# Fitting a minibinder to the helices of an LprI-like domain

A lone tryptophan, flanked by charged and hydrophobic side chains, marks a mostly helical site on the lysozyme inhibitor LprI-like N-terminal domain-containing protein from Acetobacter. All structures and outcomes here come from computer models rather than experiments.

Target sequence: MDAAGGVDPAMIECGGQELERRNADLNRAYKALSTKVVRGEVLAHLRTSERSWMKFRDDECDLIGAAYGDGSLTKILFQQCLIDATKTRTKTLENYLQQPDFSQP

Starting 80-residue binder: DNENKEKNKKIIEEIIKEVEEEPVSKHMKKMKETFLDAILSLYRSEDYDKATLESAIRLYRLFLKNVKLVKEYLSEIGDD

In silico complex, binder last:
């Protein structure tokens, strides 16, 4: 019988909820880091880096959407792409937060 | 029936009012339209029950919540 089908709406919801958590983690990590950065030039570079990364993430995950079409599986793959990218970036920001030089005058 | 149809109409009107944030990426914009189209198609159709419509709406609202989180992040990293 056909394997076409049926991505369960529950799977899409689960991915959306995971993405919500990962987006919240990213926001939290950035806010903690940006609050600790006291030098304005360093903060400006951090902001520029994050805007560049955000653009890259969206473009990369848009590639997944374009490659796989409009089906329910594509929604899951797109969500997973965003989840993975966001988790990785959050870890990077958390590593920066652990670097004393980011918070020093 | 009429009671369910009126309740669903109010839900759709609320969803339309919730659509205030434009996703920043082209594919996210397309996905927003896809979620909304699914809801509207179910609302206009007699093929789907209320539980299916409510599930589609829940998925759309979750997607919008994620769009809002991204917009909040962009506001944090884009300001001064």
């Amino acid at each position: 019988m056909d394997a076409a089908g049926g991505v369960d709406p529950a799977m899409i919801e689960c991915g959306g909820q995971e993405l919500e958590r990962r987006n919240a983690d990213l926001n939290r990590a950035y806010k903690a880091l940006s609050t600790k950065v006291v030098r304005g030039e360093v903060l400006a570079h951090l902001r520029t880096s994050e805007r560049s990364w955000m653009k890259f993430r969206d473009d990369e995950c848009d590639l997944i959407g374009a490659a796989y079409g409009d089906g329910s599986l594509t929604k899951i793959l797109f969500q997973q792409c965003l989840i993975d990218a966001t988790k990785t970036r959050t870890k990077t920001l958390e590593n920066y937060l652990q670097q004393p030089d980011f918070s020093q005058p | 029936d009429n009671e369910n149809k009126e309740k669903n109409k109010k839900i759709i009107e609320e969803i339309i009012k919730e659509v205030e944030e434009e996703p920043v990426s082209k594919h996210m914009k397309k996905m927003k339209e896809t979620f909304l189209d699914a809801i509207l198609s179910l609302y206009r159709s007699e093929d789907y029950d209320k539980a299916t419509l409510e599930s589609a709406i829940r998925l759309y609202r979750l997607f919008l919540k994620n769009v809002k989180l991204v917009k909040e992040y962009l506001s944090e990293i884009g300001d001064d």

The binder meets the target through its second and third helices. Each trial mutates the current lead, the best design so far.

## The two contact helices

What do K65P, L69F and I77T do in the third helix? Predicted affinity decreases. The pose shifts, P65 lacks lysine's salt bridge to target E20, and F69 loses leucine's packing on target E20 and N23. T77 trades packing on target Y30, E50 and R51 for a backbone hydrogen bond to R47. Proline may also strain the helix, but the three effects cannot be separated.

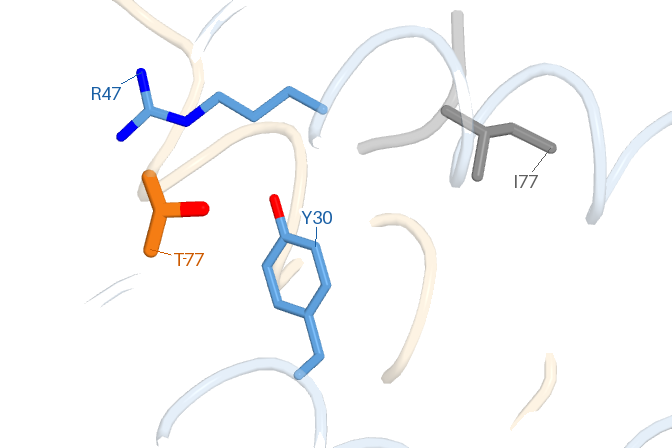
I77T near target Y30 and R47, with the old binder overlaid on the new pose, the old side chain gray, the new one orange and the target blue. Only one of the repeated predictions is pictured each time, with dashes for its possible hydrogen bonds; the text goes by what most predictions agree on, which may be fewer bonds.

How does H27Y, in the second helix, fare? It is predicted to bind more tightly and becomes the current lead. Tyrosine keeps histidine's contacts with target D62, G65 and F78 and adds T74, probably because its larger ring covers more surface.

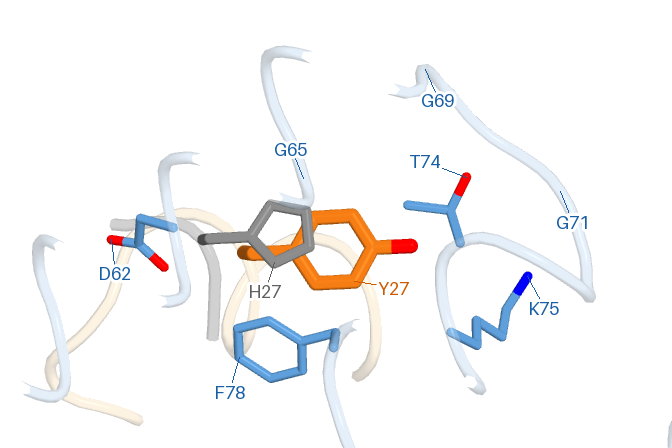
H27Y with target D62, G65, T74 and F78.

What happens with N66Y, L69D and I77A in the third helix? Predicted affinity falls sharply. Y66 still touches target L19 but loses asparagine's hydrogen bonds to N23 and the backbone of G16 and E20. D69 only grazes the target, A77 has no lasting contact, and the pose moves. Lost hydrogen bonds and lost packing may both contribute.

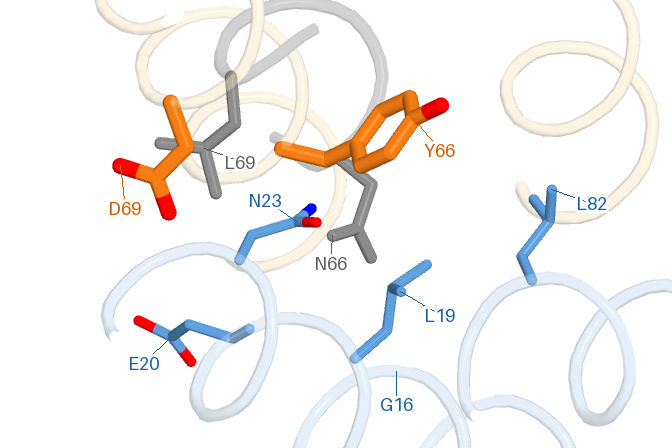
N66Y and L69D near target G16, L19, E20 and N23.

What about M28I, in the second helix? It brings a large predicted gain and is carried forward. Methionine packs on target F78, whereas isoleucine makes no steady contact. The binder repositions, with its Y27 now against target M54 and D58 and its K30 forming a salt bridge to target D62. The benefit seems to come indirectly, through this new pose.

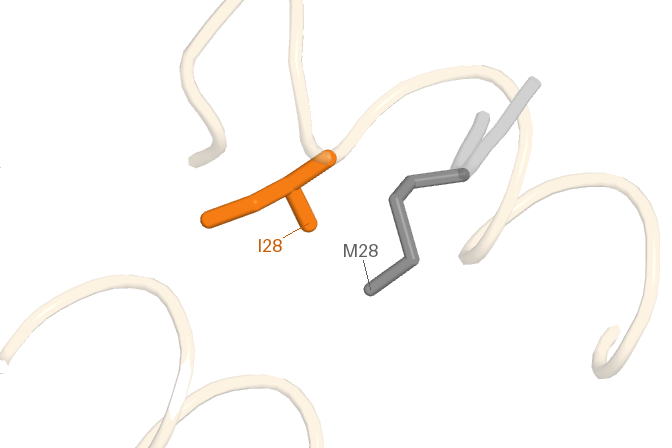
M28I, with the old binder overlaid on the new pose.

What follows from the reversal Y27H? The result is expected to be a much weaker binder. Tyrosine rests on target M54 and D58, while the histidine variant cannot be placed with confidence. This pose may depend on the larger ring.

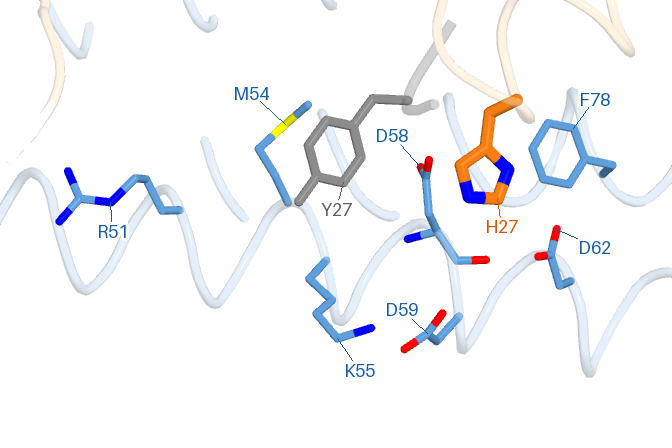
Y27H overlaid on the earlier pose, near target M54, K55 and D58.

How does E76K, late in the third helix, affect the complex? It is predicted to destabilize it greatly. Glutamate packs on target Y30 and K31 and has a backbone hydrogen bond to R47, but lysine holds no contact. Repulsion from the positive K31 and R47 is a plausible cause.

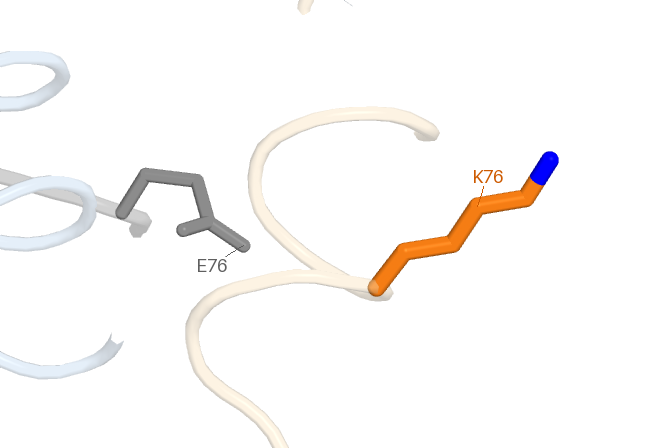
E76K, with the old binder overlaid on the new pose.

## The third helix and the tail

What is the effect of L62R, midway along the third helix? Predicted affinity is about the same, so leucine stays. Arginine keeps the packing on target E13, G16 and Q17 and adds salt bridges to E13 and E20. However, binder R58 loses its own bridge to target E13, which may offset them.

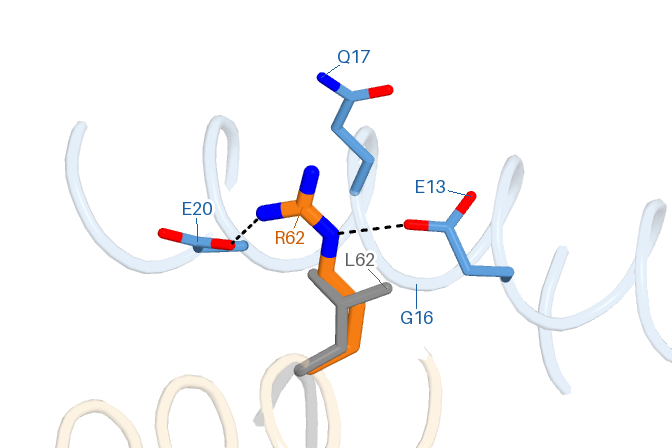
L62R with target E13, G16, Q17 and E20.

And L69V, two turns further along? This variant is predicted to bind more weakly. Valine keeps leucine's contacts with target N23, A24 and N27 but misses E20, and binder N66 loses its hydrogen bond to target N23. The shorter side chain probably fits this surface less well.

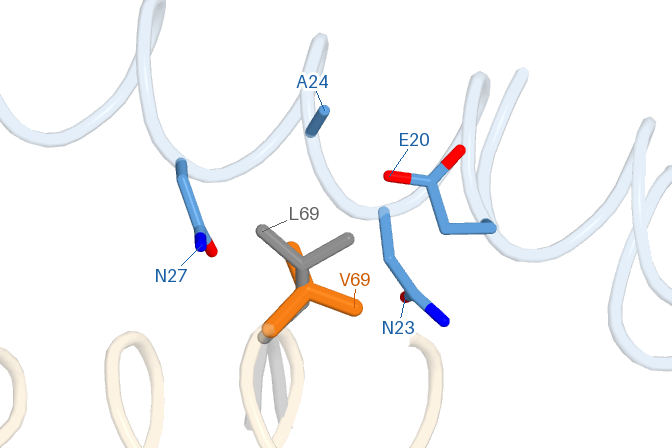
L69V with target E20, N23, A24 and N27.

What comes of A51E and E76D in the third helix, with D79L in the tail? Predicted affinity increases, and all three enter the current lead. Position 51 has no steady target contact either way. D76 forms a salt bridge with target K31, where glutamate only packed. L79 keeps aspartate's contact with target R51 and adds the hydrophobic M54. Both new contacts suit their partners, but no single mutation can take the credit.

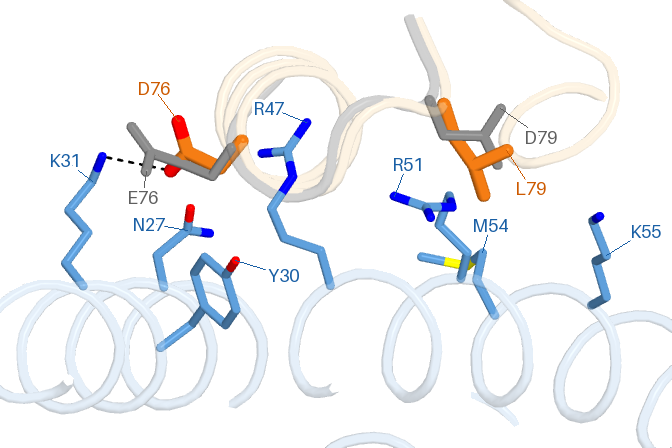
E76D and D79L near target Y30, K31, R47, R51 and M54.

Where does R58N, early in the third helix, lead? It gives a large predicted loss. Arginine packs on target E13 and forms a salt bridge with it, whereas the asparagine variant has no reliable pose. A short, neutral side chain presumably cannot replace that pairing.

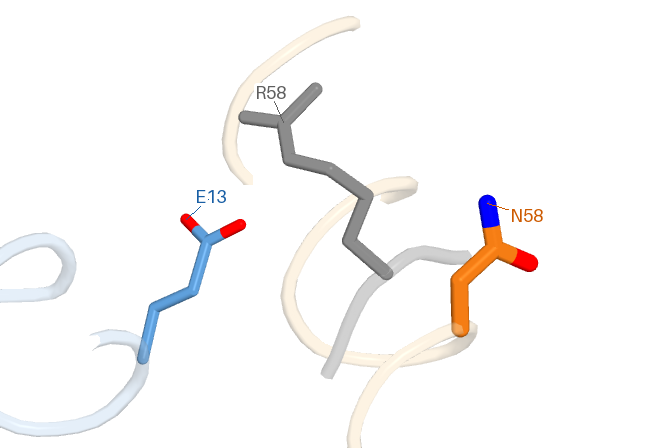
R58N beside target E13.

How does L62F compare? Predicted binding hardly changes, and the mutation is not kept. Phenylalanine covers target E13, G16 and Q17 just as leucine does, so the extra bulk seems to add little.

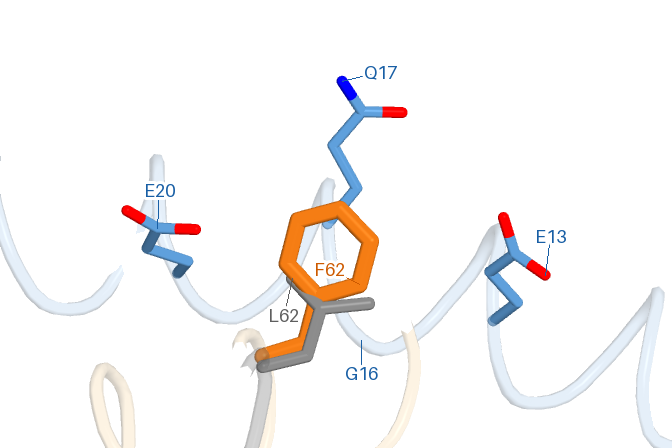
L62F with target E13, G16, Q17 and E20.

## Both ends of the interface

What do the reversals Y27H, D76E and L79D do together? Predicted affinity drops steeply. No trustworthy pose emerges to replace one in which Y27 lies on target M54, K55 and D58, D76 pairs with target K31, and L79 touches target R51 and M54. Given its earlier effect alone, Y27H could be enough to explain this.

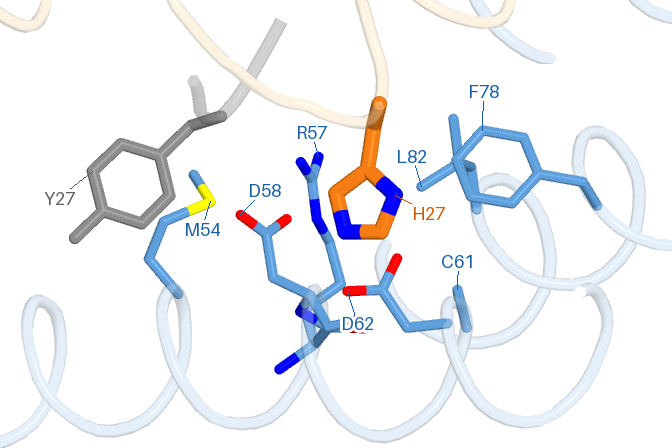
Y27H overlaid on the earlier pose, near target M54, R57 and D58.

What about S41D, late in the second helix? Predicted affinity holds level, and serine remains. Aspartate still touches target P9 but loses serine's packing on G6 and its hydrogen bond to the V7 backbone. These loop contacts appear dispensable.

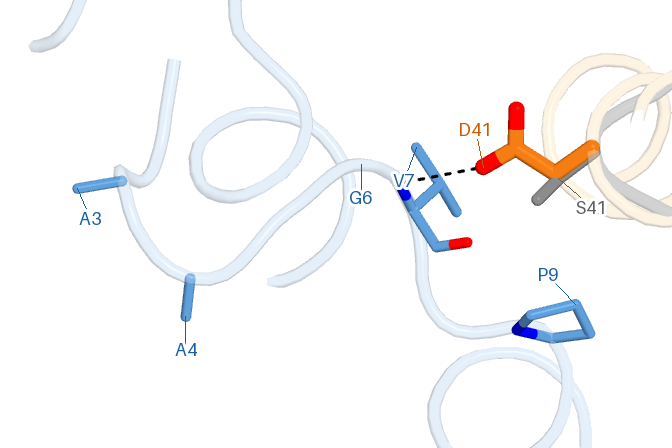
S41D near target G6, V7 and P9.

How does L79Q play out in the tail? It is expected to bind about as well and is not adopted. Glutamine keeps leucine's contact with target R51 and gives up M54, suggesting that the tail's touch on M54 adds little.

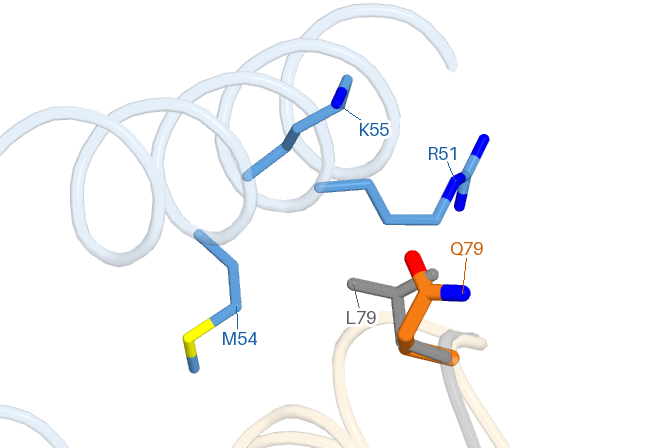
L79Q with target R51, M54 and K55.

What results from combining Y27H, S41A and L79E? The trio is predicted to destabilize the complex severely. Its pose is too uncertain to read contacts from. Alanine lacks the hydroxyl that serine offers near the target loop, and glutamate puts a charge where leucine meets target M54. Y27H is again the likeliest cause, although it is not isolated here.

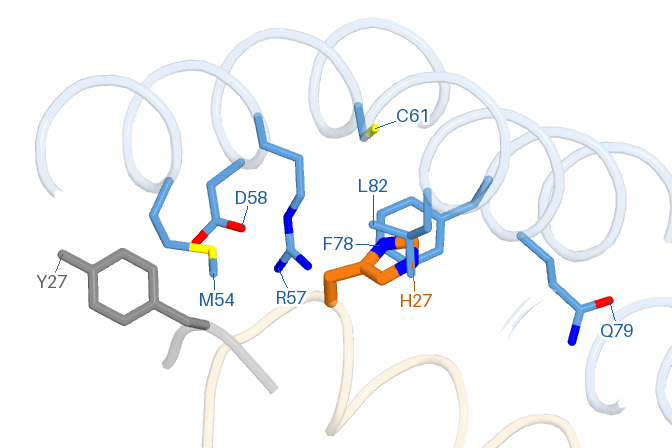
Y27H overlaid on the earlier pose, with target M54, R57, D58 and F78.

What does L42Q do in the second helix? There is no clear predicted gain or loss, so the current lead stands. Both side chains pack on target P9, which apparently accepts a polar neighbor.

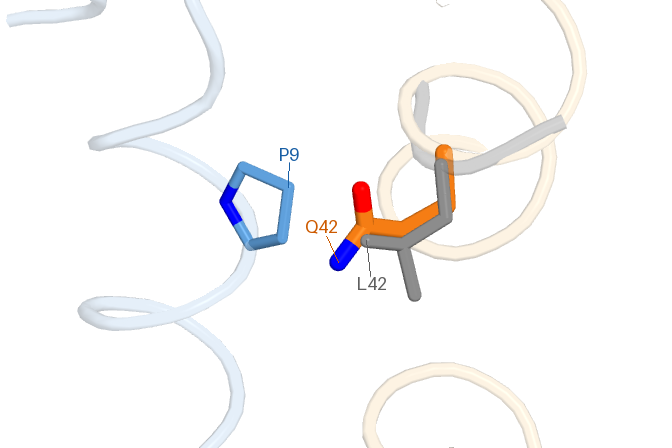
L42Q beside target P9.

How do Y27N and E33A in the second helix fare with E72Y in the third? This design is expected to be a far weaker binder. N27 touches only target M54, giving up tyrosine's contacts with K55, R57 and D58. A33 loses a faint contact with target K75, and Y72 loses glutamate's salt bridge to target K31. The missing ring fits the earlier pattern at position 27, but the lost bridge may matter too.

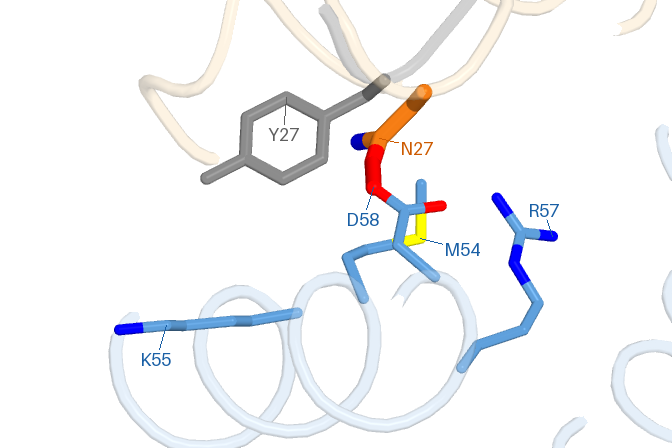
Y27N with target M54, K55, R57 and D58.

## The whole interface

The best design carries H27Y, M28I, A51E, E76D and D79L. It is predicted to bind much more tightly than the start, with a confidently modelled interface.

Its sequence: DNENKEKNKKIIEEIIKEVEEEPVSKYIKKMKETFLDAILSLYRSEDYDKETLESAIRLYRLFLKNVKLVKEYLSDIGLD

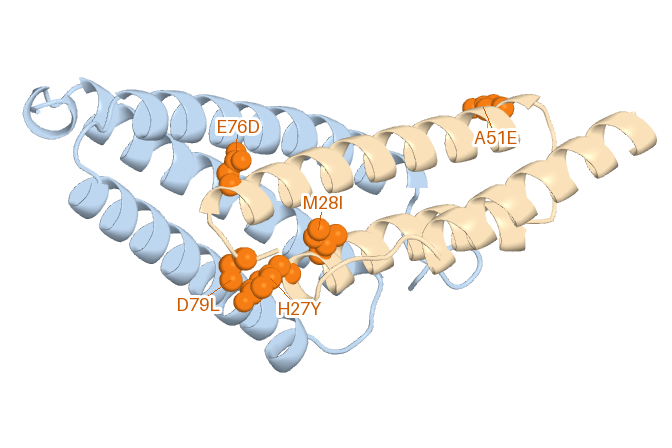
The final complex, with the target pale blue, the binder pale orange and the mutated side chains as orange spheres.

The predictions favor a large aromatic side chain at binder position 27, with tyrosine against target M54, K55 and D58, and isoleucine at 28, apparently for the pose it allows. Charges should complement the target, with arginine at 58 facing its E13 and an acid at 76 facing its K31. Leucine at 69 is preferred over target E20, N23 and A24. Binder N66, E72 and I77 supply hydrogen bonds, a salt bridge and packing, respectively, though each is only tested alongside other mutations.

Binder positions 41, 42, 62 and 79 tolerate the single substitutions tried. The predictions argue against a smaller side chain at 27 or 69, a short neutral one at 58, and a positive charge at 76.